The starting design is an antibody Fv that settles into no reliable pose on its target, an archaeal VapC family toxin of a type II toxin-antitoxin system. Every structure and binding outcome here is computed, not measured. Residues are numbered sequentially along each chain, not by an antibody scheme.

Target: MTCFIDTSMFVAAYNKKDKYHSDANKILSDAFEGEYGTIYTSDYILNETITLILKRMKNVKIAKQLGNAILSSPRINLVVIDTRIVLNAYTTFIKKSYLFDSFTDYTSYEMTKEYNIEHLLSYDSDFDKVDVNRVY

Starting design: VH: EVQLVESGGGLVQPGGSLRLSCAASGFTFDSIGLNWVRQAPGKGLEWVSYIIVVFDIKYYADSVKGRFTISRDNAKNSLYLQMNSLRAEDTAVYYCARLSAGEGGKVTEFHWGQGTLVTVSS VL: DIQLTQSPSSLSASVGDRVTITCQASQDVGNYLNWYQQKPGKAPKLLIYDASKLQTGVPSRFSGSGSGTDFTFTISSLQPEDIATYYCQQYYAPSSITFGGGTKVEIK

## Design 1

Problem: Light-chain Y32, in CDR-L1, has no defined contacts yet. Is Y32F deleterious to binding?

Solution: No, it is predicted to be advantageous, and is kept. The phenylalanine rests against target P74. Shedding the hydroxyl may suit that nonpolar ring.

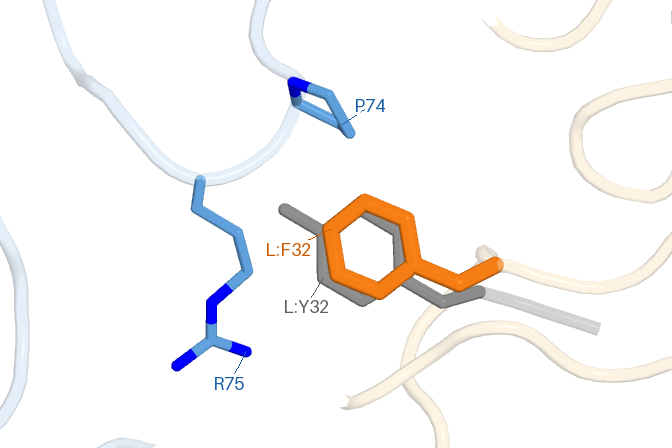
Light-chain Y32F by target P74 and R75, with the old side chain gray, the new orange and the target's residues blue. Only one of the repeated predictions is pictured each time, with dashes for its possible hydrogen bonds; the description keeps to bonds found in a majority of the models.

## Design 2

Problem: Heavy-chain I52, in CDR-H2, packs against target F32. Does I52R bind more tightly or loosely than the best design so far?

Solution: Far more loosely, by prediction, and it is dropped. No reliable pose remains, probably because a long, charged side chain fits this hydrophobic contact poorly.

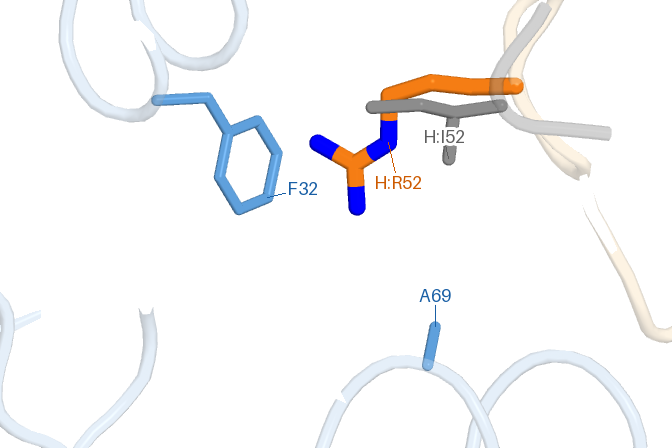
Heavy-chain I52R, overlaid on the earlier pose, by target F32 and A69.

## Design 3

Problem: Light-chain A93, in CDR-L3, grazes target F32 and E33. Does A93R do anything to binding?

Solution: Yes, it greatly strengthens predicted binding, and is kept. The arginine lies against target E33 and hydrogen-bonds to its backbone, while light-chain P94 also meets E33. This anchoring seems to outweigh lost contacts from heavy-chain F55 to target F32 and heavy-chain Y59 to the target S29 backbone.

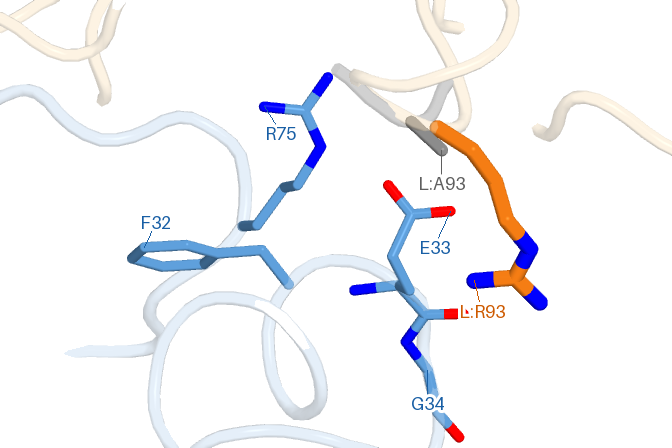
Light-chain A93R by target F32, E33, G34 and R75.

## Design 4

Problem: Heavy-chain F55, in CDR-H2, sits among target F10, A13, Y14, L28 and L66, its backbone hydrogen-bonded to N25. Heavy-chain F29 and G105 lack steady contacts. True or false: F29D, F55W and G105P together change binding very little.

Solution: False; predicted binding improves, and all three are kept. W55 retains those contacts, adds target F32, A69 and I70, and hydrogen-bonds to the F10 backbone. Heavy-chain D29 meets target K61, P105 has no steady partner, and Y59 regains its bond. A better-filled pocket is a plausible cause, though no mutation is isolated.

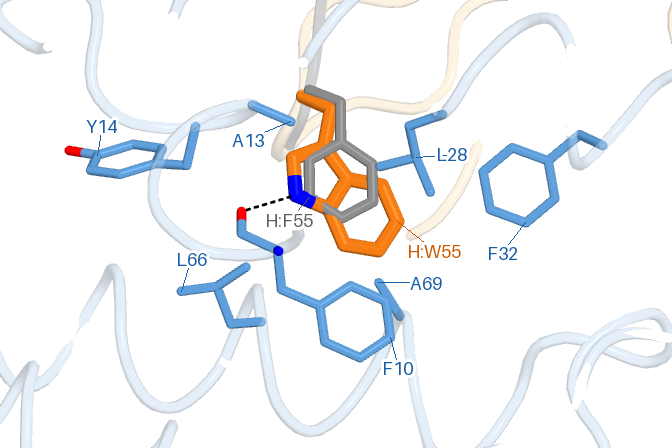
Heavy-chain F55W among target F10, A13, Y14, L28, F32, L66 and A69.

## Design 5

Problem: In CDR-H3, heavy-chain A101 touches target N68 and G104 has no steady contact. Are A101V and G104N deleterious?

Solution: No, the pair is predicted to help, and is kept. V101 still meets target N68, heavy-chain I32 lets go of it, and N104 finds no partner. The contacts do not explain the gain.

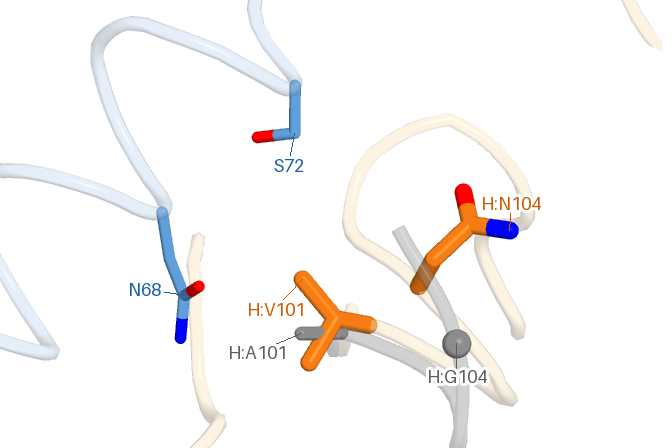
Heavy-chain A101V and G104N near target N68 and S72.

## Design 6

Problem: Heavy-chain I32, in CDR-H1, grazes target S72, and heavy-chain E109 has no steady contact. The backbone of light-chain Y92 hydrogen-bonds to target R75. Do I32V, E109R and Y92V tighten or loosen binding?

Solution: Neither; predicted affinity roughly matches the best design so far, which stands. V32 meets target N68, R109 stays unengaged, and V92 keeps the backbone bond, which needs no particular side chain.

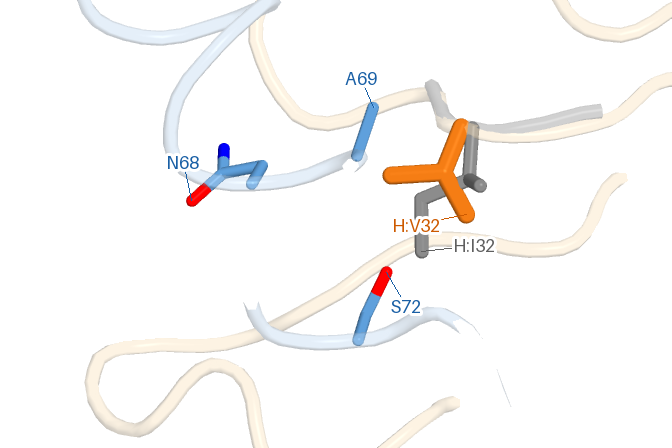
Heavy-chain I32V near target N68, A69 and S72.

## Design 7

Problem: Heavy-chain I32 skims target S72, and heavy-chain P105 now rests on target L71 and S72. Light-chain Y91 packs against target P74, its backbone bonded to R75. Do I32F, P105R and Y91K affect binding?

Solution: Yes, they sharply weaken predicted binding, and are dropped. The new phenylalanine reaches target A69 and S73, but R105 keeps only L71 and K91 disengages. Heavy-chain K106 also loses its bond to the target L71 backbone. Added positive charge near target R75 may contribute, but blame cannot be assigned.

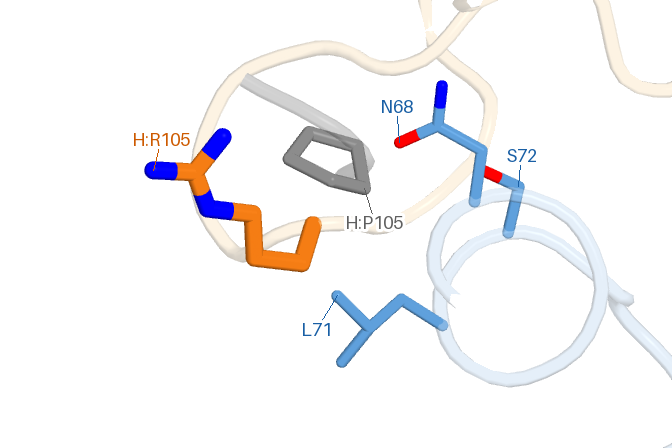
Heavy-chain P105R near target N68, L71 and S72.

## Design 8

Problem: Heavy-chain I57, in CDR-H2, covers target L28, S29 and F32, while heavy-chain S100 has no steady contact. True or false: I57L with S100D changes binding very little.

Solution: True, as modelled, so neither is kept. L57 adds target N25, and D100 stays unengaged. Heavy-chain D30 gains a salt bridge to target K61, but heavy-chain Y59 loses its bond to the target S29 backbone; these shifts may offset each other.

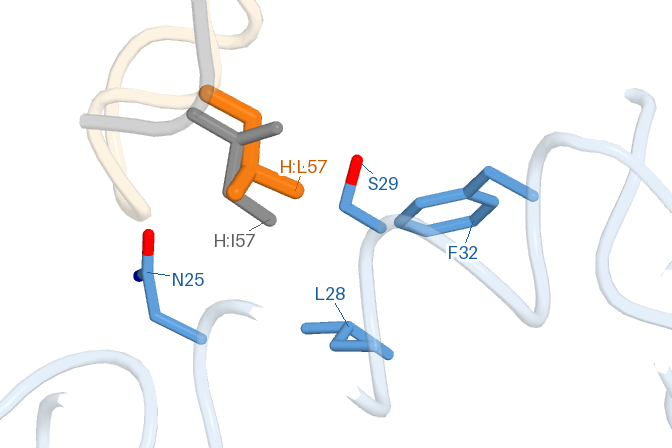
Heavy-chain I57L by target N25, L28, S29 and F32.

## Design 9

Problem: Heavy-chain D29, in CDR-H1, touches target K61. Is D29Y deleterious?

Solution: No, it is predicted to be neutral, and D29 stays. The tyrosine makes no steady contact, suggesting that touching K61 contributes little.

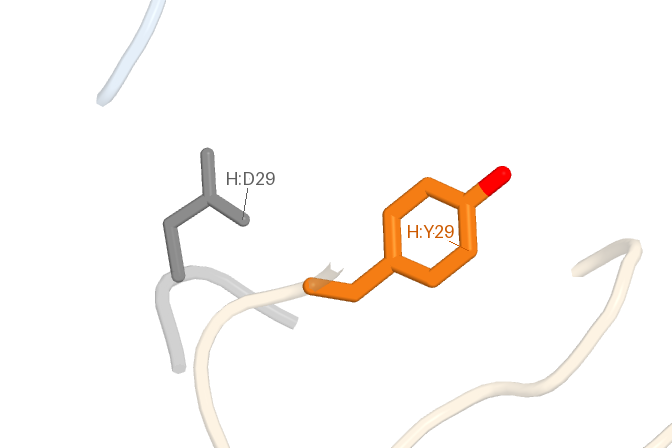
Heavy-chain D29Y, with the old binder overlaid on the new pose and no target residue close enough to draw.

## Design 10

Problem: Light-chain S95, in CDR-L3, hydrogen-bonds to target E33 through both backbone and side chain. Is S95P a tighter or looser binder?

Solution: Looser, by prediction, and it is dropped. Proline has neither a hydroxyl nor a backbone NH to donate, and only brushes E33. Light-chain R93 loses its bond to E33 and P94 its contact there, so serine probably holds the loop in place.

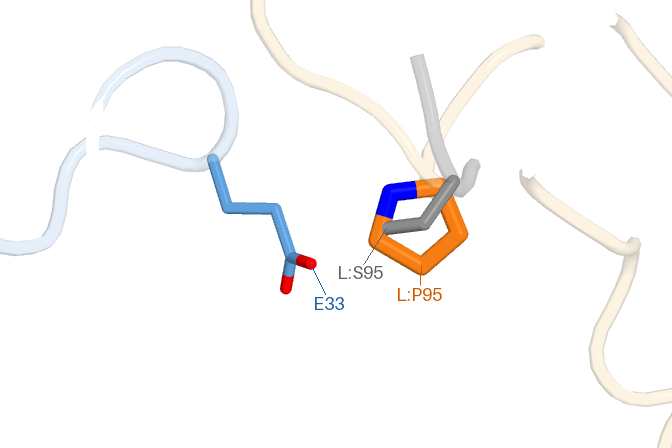
Light-chain S95P by target E33.

## Design 11

Problem: Heavy-chain I32 grazes target S72, and heavy-chain I57 covers target L28, S29 and F32. Does combining I32V and I57L affect binding?

Solution: Yes, predicted binding weakens, and the pair is dropped. V32 only skims target N68 and S72, L57 adds N25, and heavy-chain Y59 again loses its bond to the target S29 backbone. Both mutations appeared in neutral combinations, so the cause is unclear.

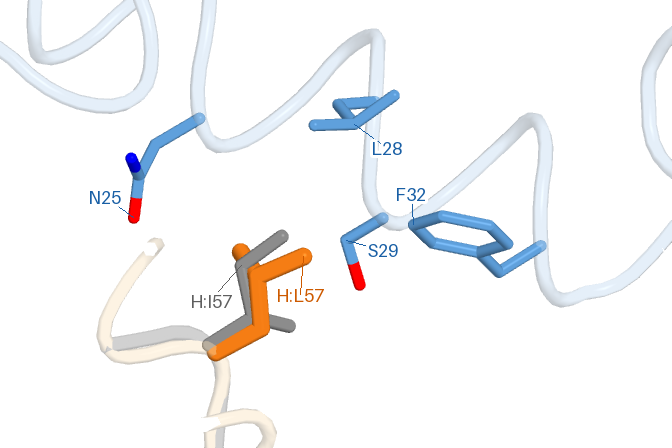
Heavy-chain I57L against target N25, L28, S29 and F32.

## Design 12

Problem: Heavy-chain D30 brushes target N68, heavy-chain I52 meets target F32, and light-chain Y91 holds target P74 and R75. True or false: D30I, I52A and Y91F change binding very little.

Solution: False; predicted binding deteriorates greatly, and all are dropped. I30 still only brushes N68, A52 loses its contact, and F91 keeps P74 but not the R75 bond. Heavy-chain W55 loses target N25 and I70. Alanine may leave a gap that unsettles CDR-H2, though its effect is not isolated.

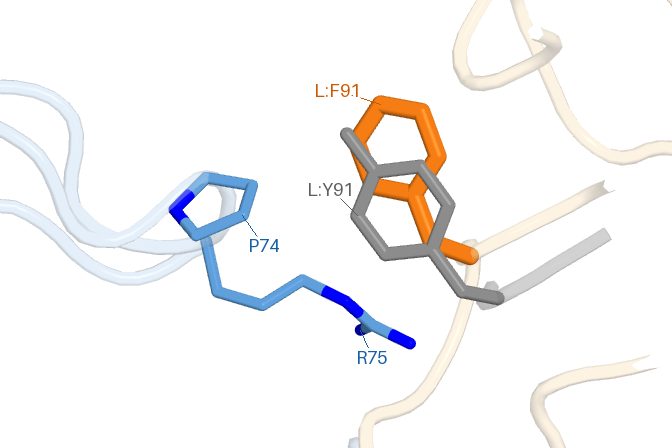
Light-chain Y91F by target P74 and R75.

## Design 13

Problem: Heavy-chain I32 skims target S72, and light-chain N31 has no steady contact. Are I32V and N31K deleterious?

Solution: No, they are neutral in the prediction, and are not kept. V32 meets target N68 and K31 stays unengaged, suggesting that both lie at the margins.

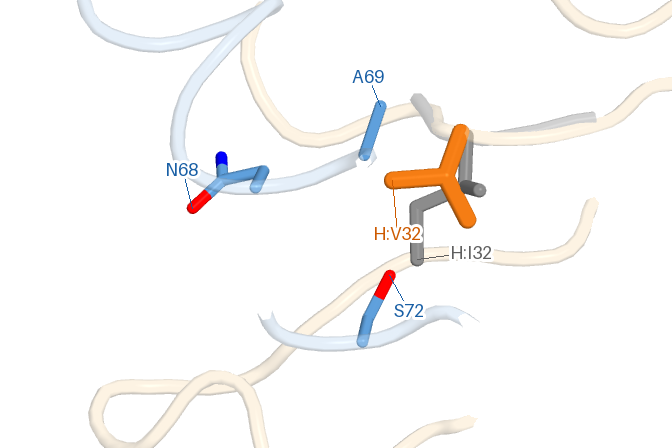
Heavy-chain I32V by target N68, A69 and S72.

## Design 14

Problem: Heavy-chain D29 touches target K61, heavy-chain I57 covers target L28, S29 and F32, and light-chain Y92 bonds to target R75. Do D29E, I57K and Y92R tighten or loosen binding?

Solution: They greatly loosen predicted binding, and are dropped. No reliable pose survives. Lysine on a hydrophobic patch and arginine beside target R75 are both plausible causes.

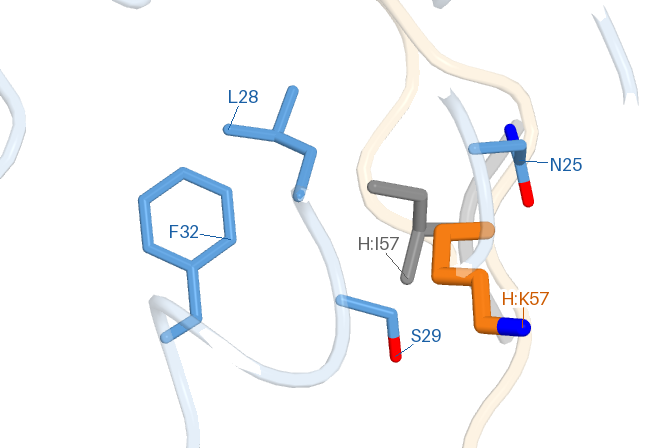
Heavy-chain I57K, overlaid on the earlier pose, by target N25, L28, S29 and F32.

## Design 15

Problem: Heavy-chain I32 grazes target S72. Does I32V alone do anything to binding?

Solution: Not really; it is predicted to be neutral, and I32 stays. Valine only brushes target N68, A69 and S72, so the missing methyl group apparently matters little.

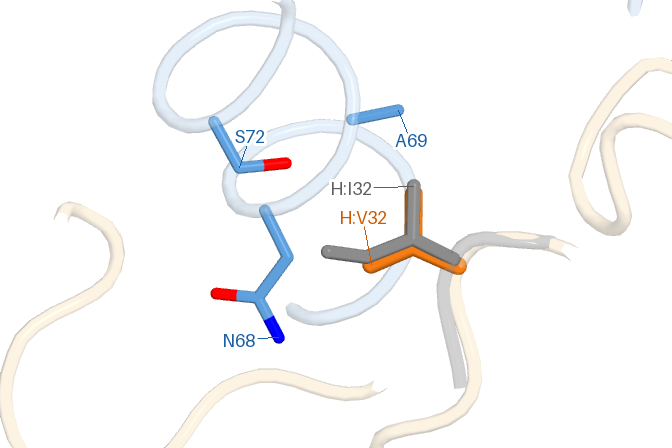
Heavy-chain I32V beside target N68, A69 and S72.

## Design 16

Problem: Light-chain Y92, in CDR-L3, hydrogen-bonds to target R75 through its backbone. True or false: Y92W changes binding very little.

Solution: True, as computed, and Y92 stays. The bond persists and the larger ring adds no contact, so the backbone seems to do the work.

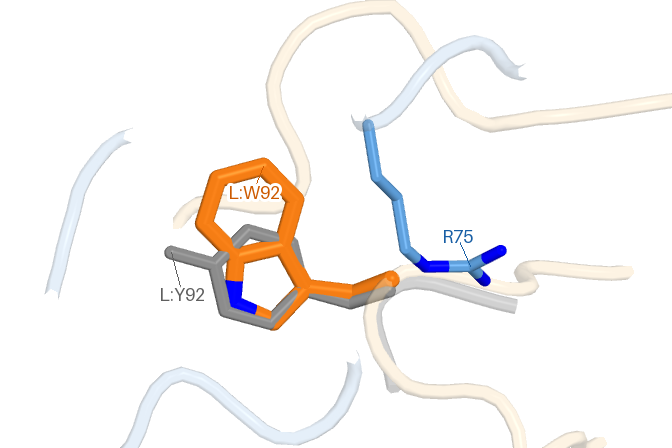
Light-chain Y92W by target R75.

## Design 17

Problem: Heavy-chain I57 covers target L28, S29 and F32. Heavy-chain Y59 hydrogen-bonds to target S29 and leans on E33, while light-chain F32 meets target P74 and R75. Are I57R, Y59R and F32H deleterious?

Solution: Yes, severely so in the prediction, and they are dropped. The pose becomes unreliable, perhaps because three packing residues turn charged or polar at once.

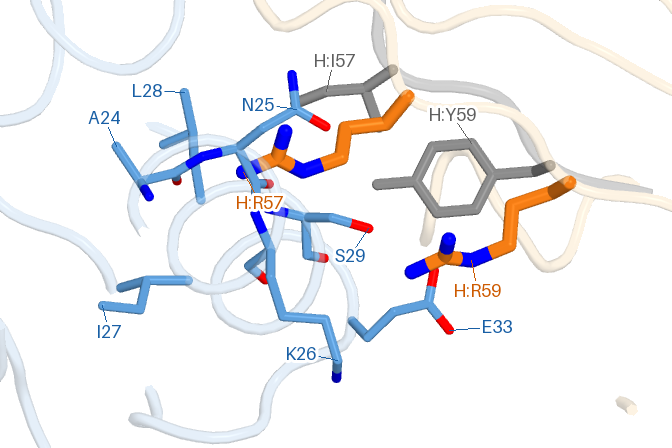
Heavy-chain I57R and Y59R, overlaid on the earlier pose, by target A24, N25, K26, I27, L28, S29 and E33.

## What the target favors

The best overall is design 5, with a confidently modelled interface and far better predicted binding than the start. It carries light-chain Y32F and A93R and heavy-chain F29D, F55W, A101V, G104N and G105P.

Final design: VH: EVQLVESGGGLVQPGGSLRLSCAASGFTDDSIGLNWVRQAPGKGLEWVSYIIVVWDIKYYADSVKGRFTISRDNAKNSLYLQMNSLRAEDTAVYYCARLSVGENPKVTEFHWGQGTLVTVSS VL: DIQLTQSPSSLSASVGDRVTITCQASQDVGNFLNWYQQKPGKAPKLLIYDASKLQTGVPSRFSGSGSGTDFTFTISSLQPEDIATYYCQQYYRPSSITFGGGTKVEIK

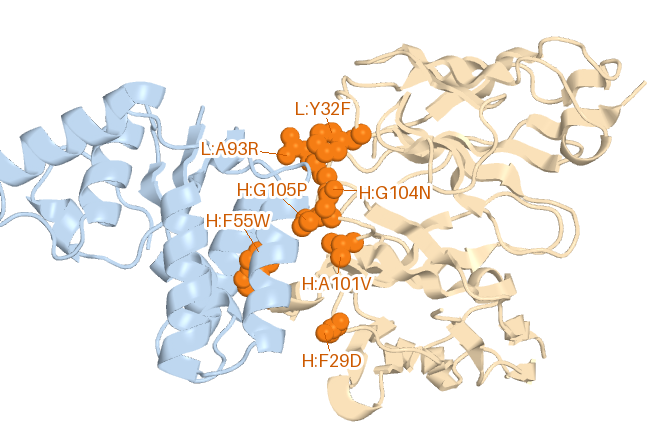
The final complex, with the target pale blue, the binder pale orange and the changed side chains as orange spheres.

The predictions favor a large aromatic at heavy-chain 55, filling the pocket among target F10, A13, Y14, L28, F32, L66, A69 and I70. Heavy-chain 52 and 57 flank it best with aliphatic side chains, and tyrosine at heavy-chain 59 secures target S29.

At target E33, they favor hydrogen-bond donors: light-chain R93 and S95. Target P74 and R75 suit the rings of light-chain F32 and Y91, while heavy-chain V101, P105 and K106 line the helix from target N68 to S72. Heavy-chain 29 and light-chain 92 tolerate some variation, and valine alone can replace heavy-chain I32.

The predictions argue against arginine at heavy-chain 52 and proline at light-chain 95. On weaker evidence from combined mutations, they also disfavor shrinking heavy-chain 52 and placing positive charge at heavy-chain 57, 59 or 105 or light-chain 91 or 92.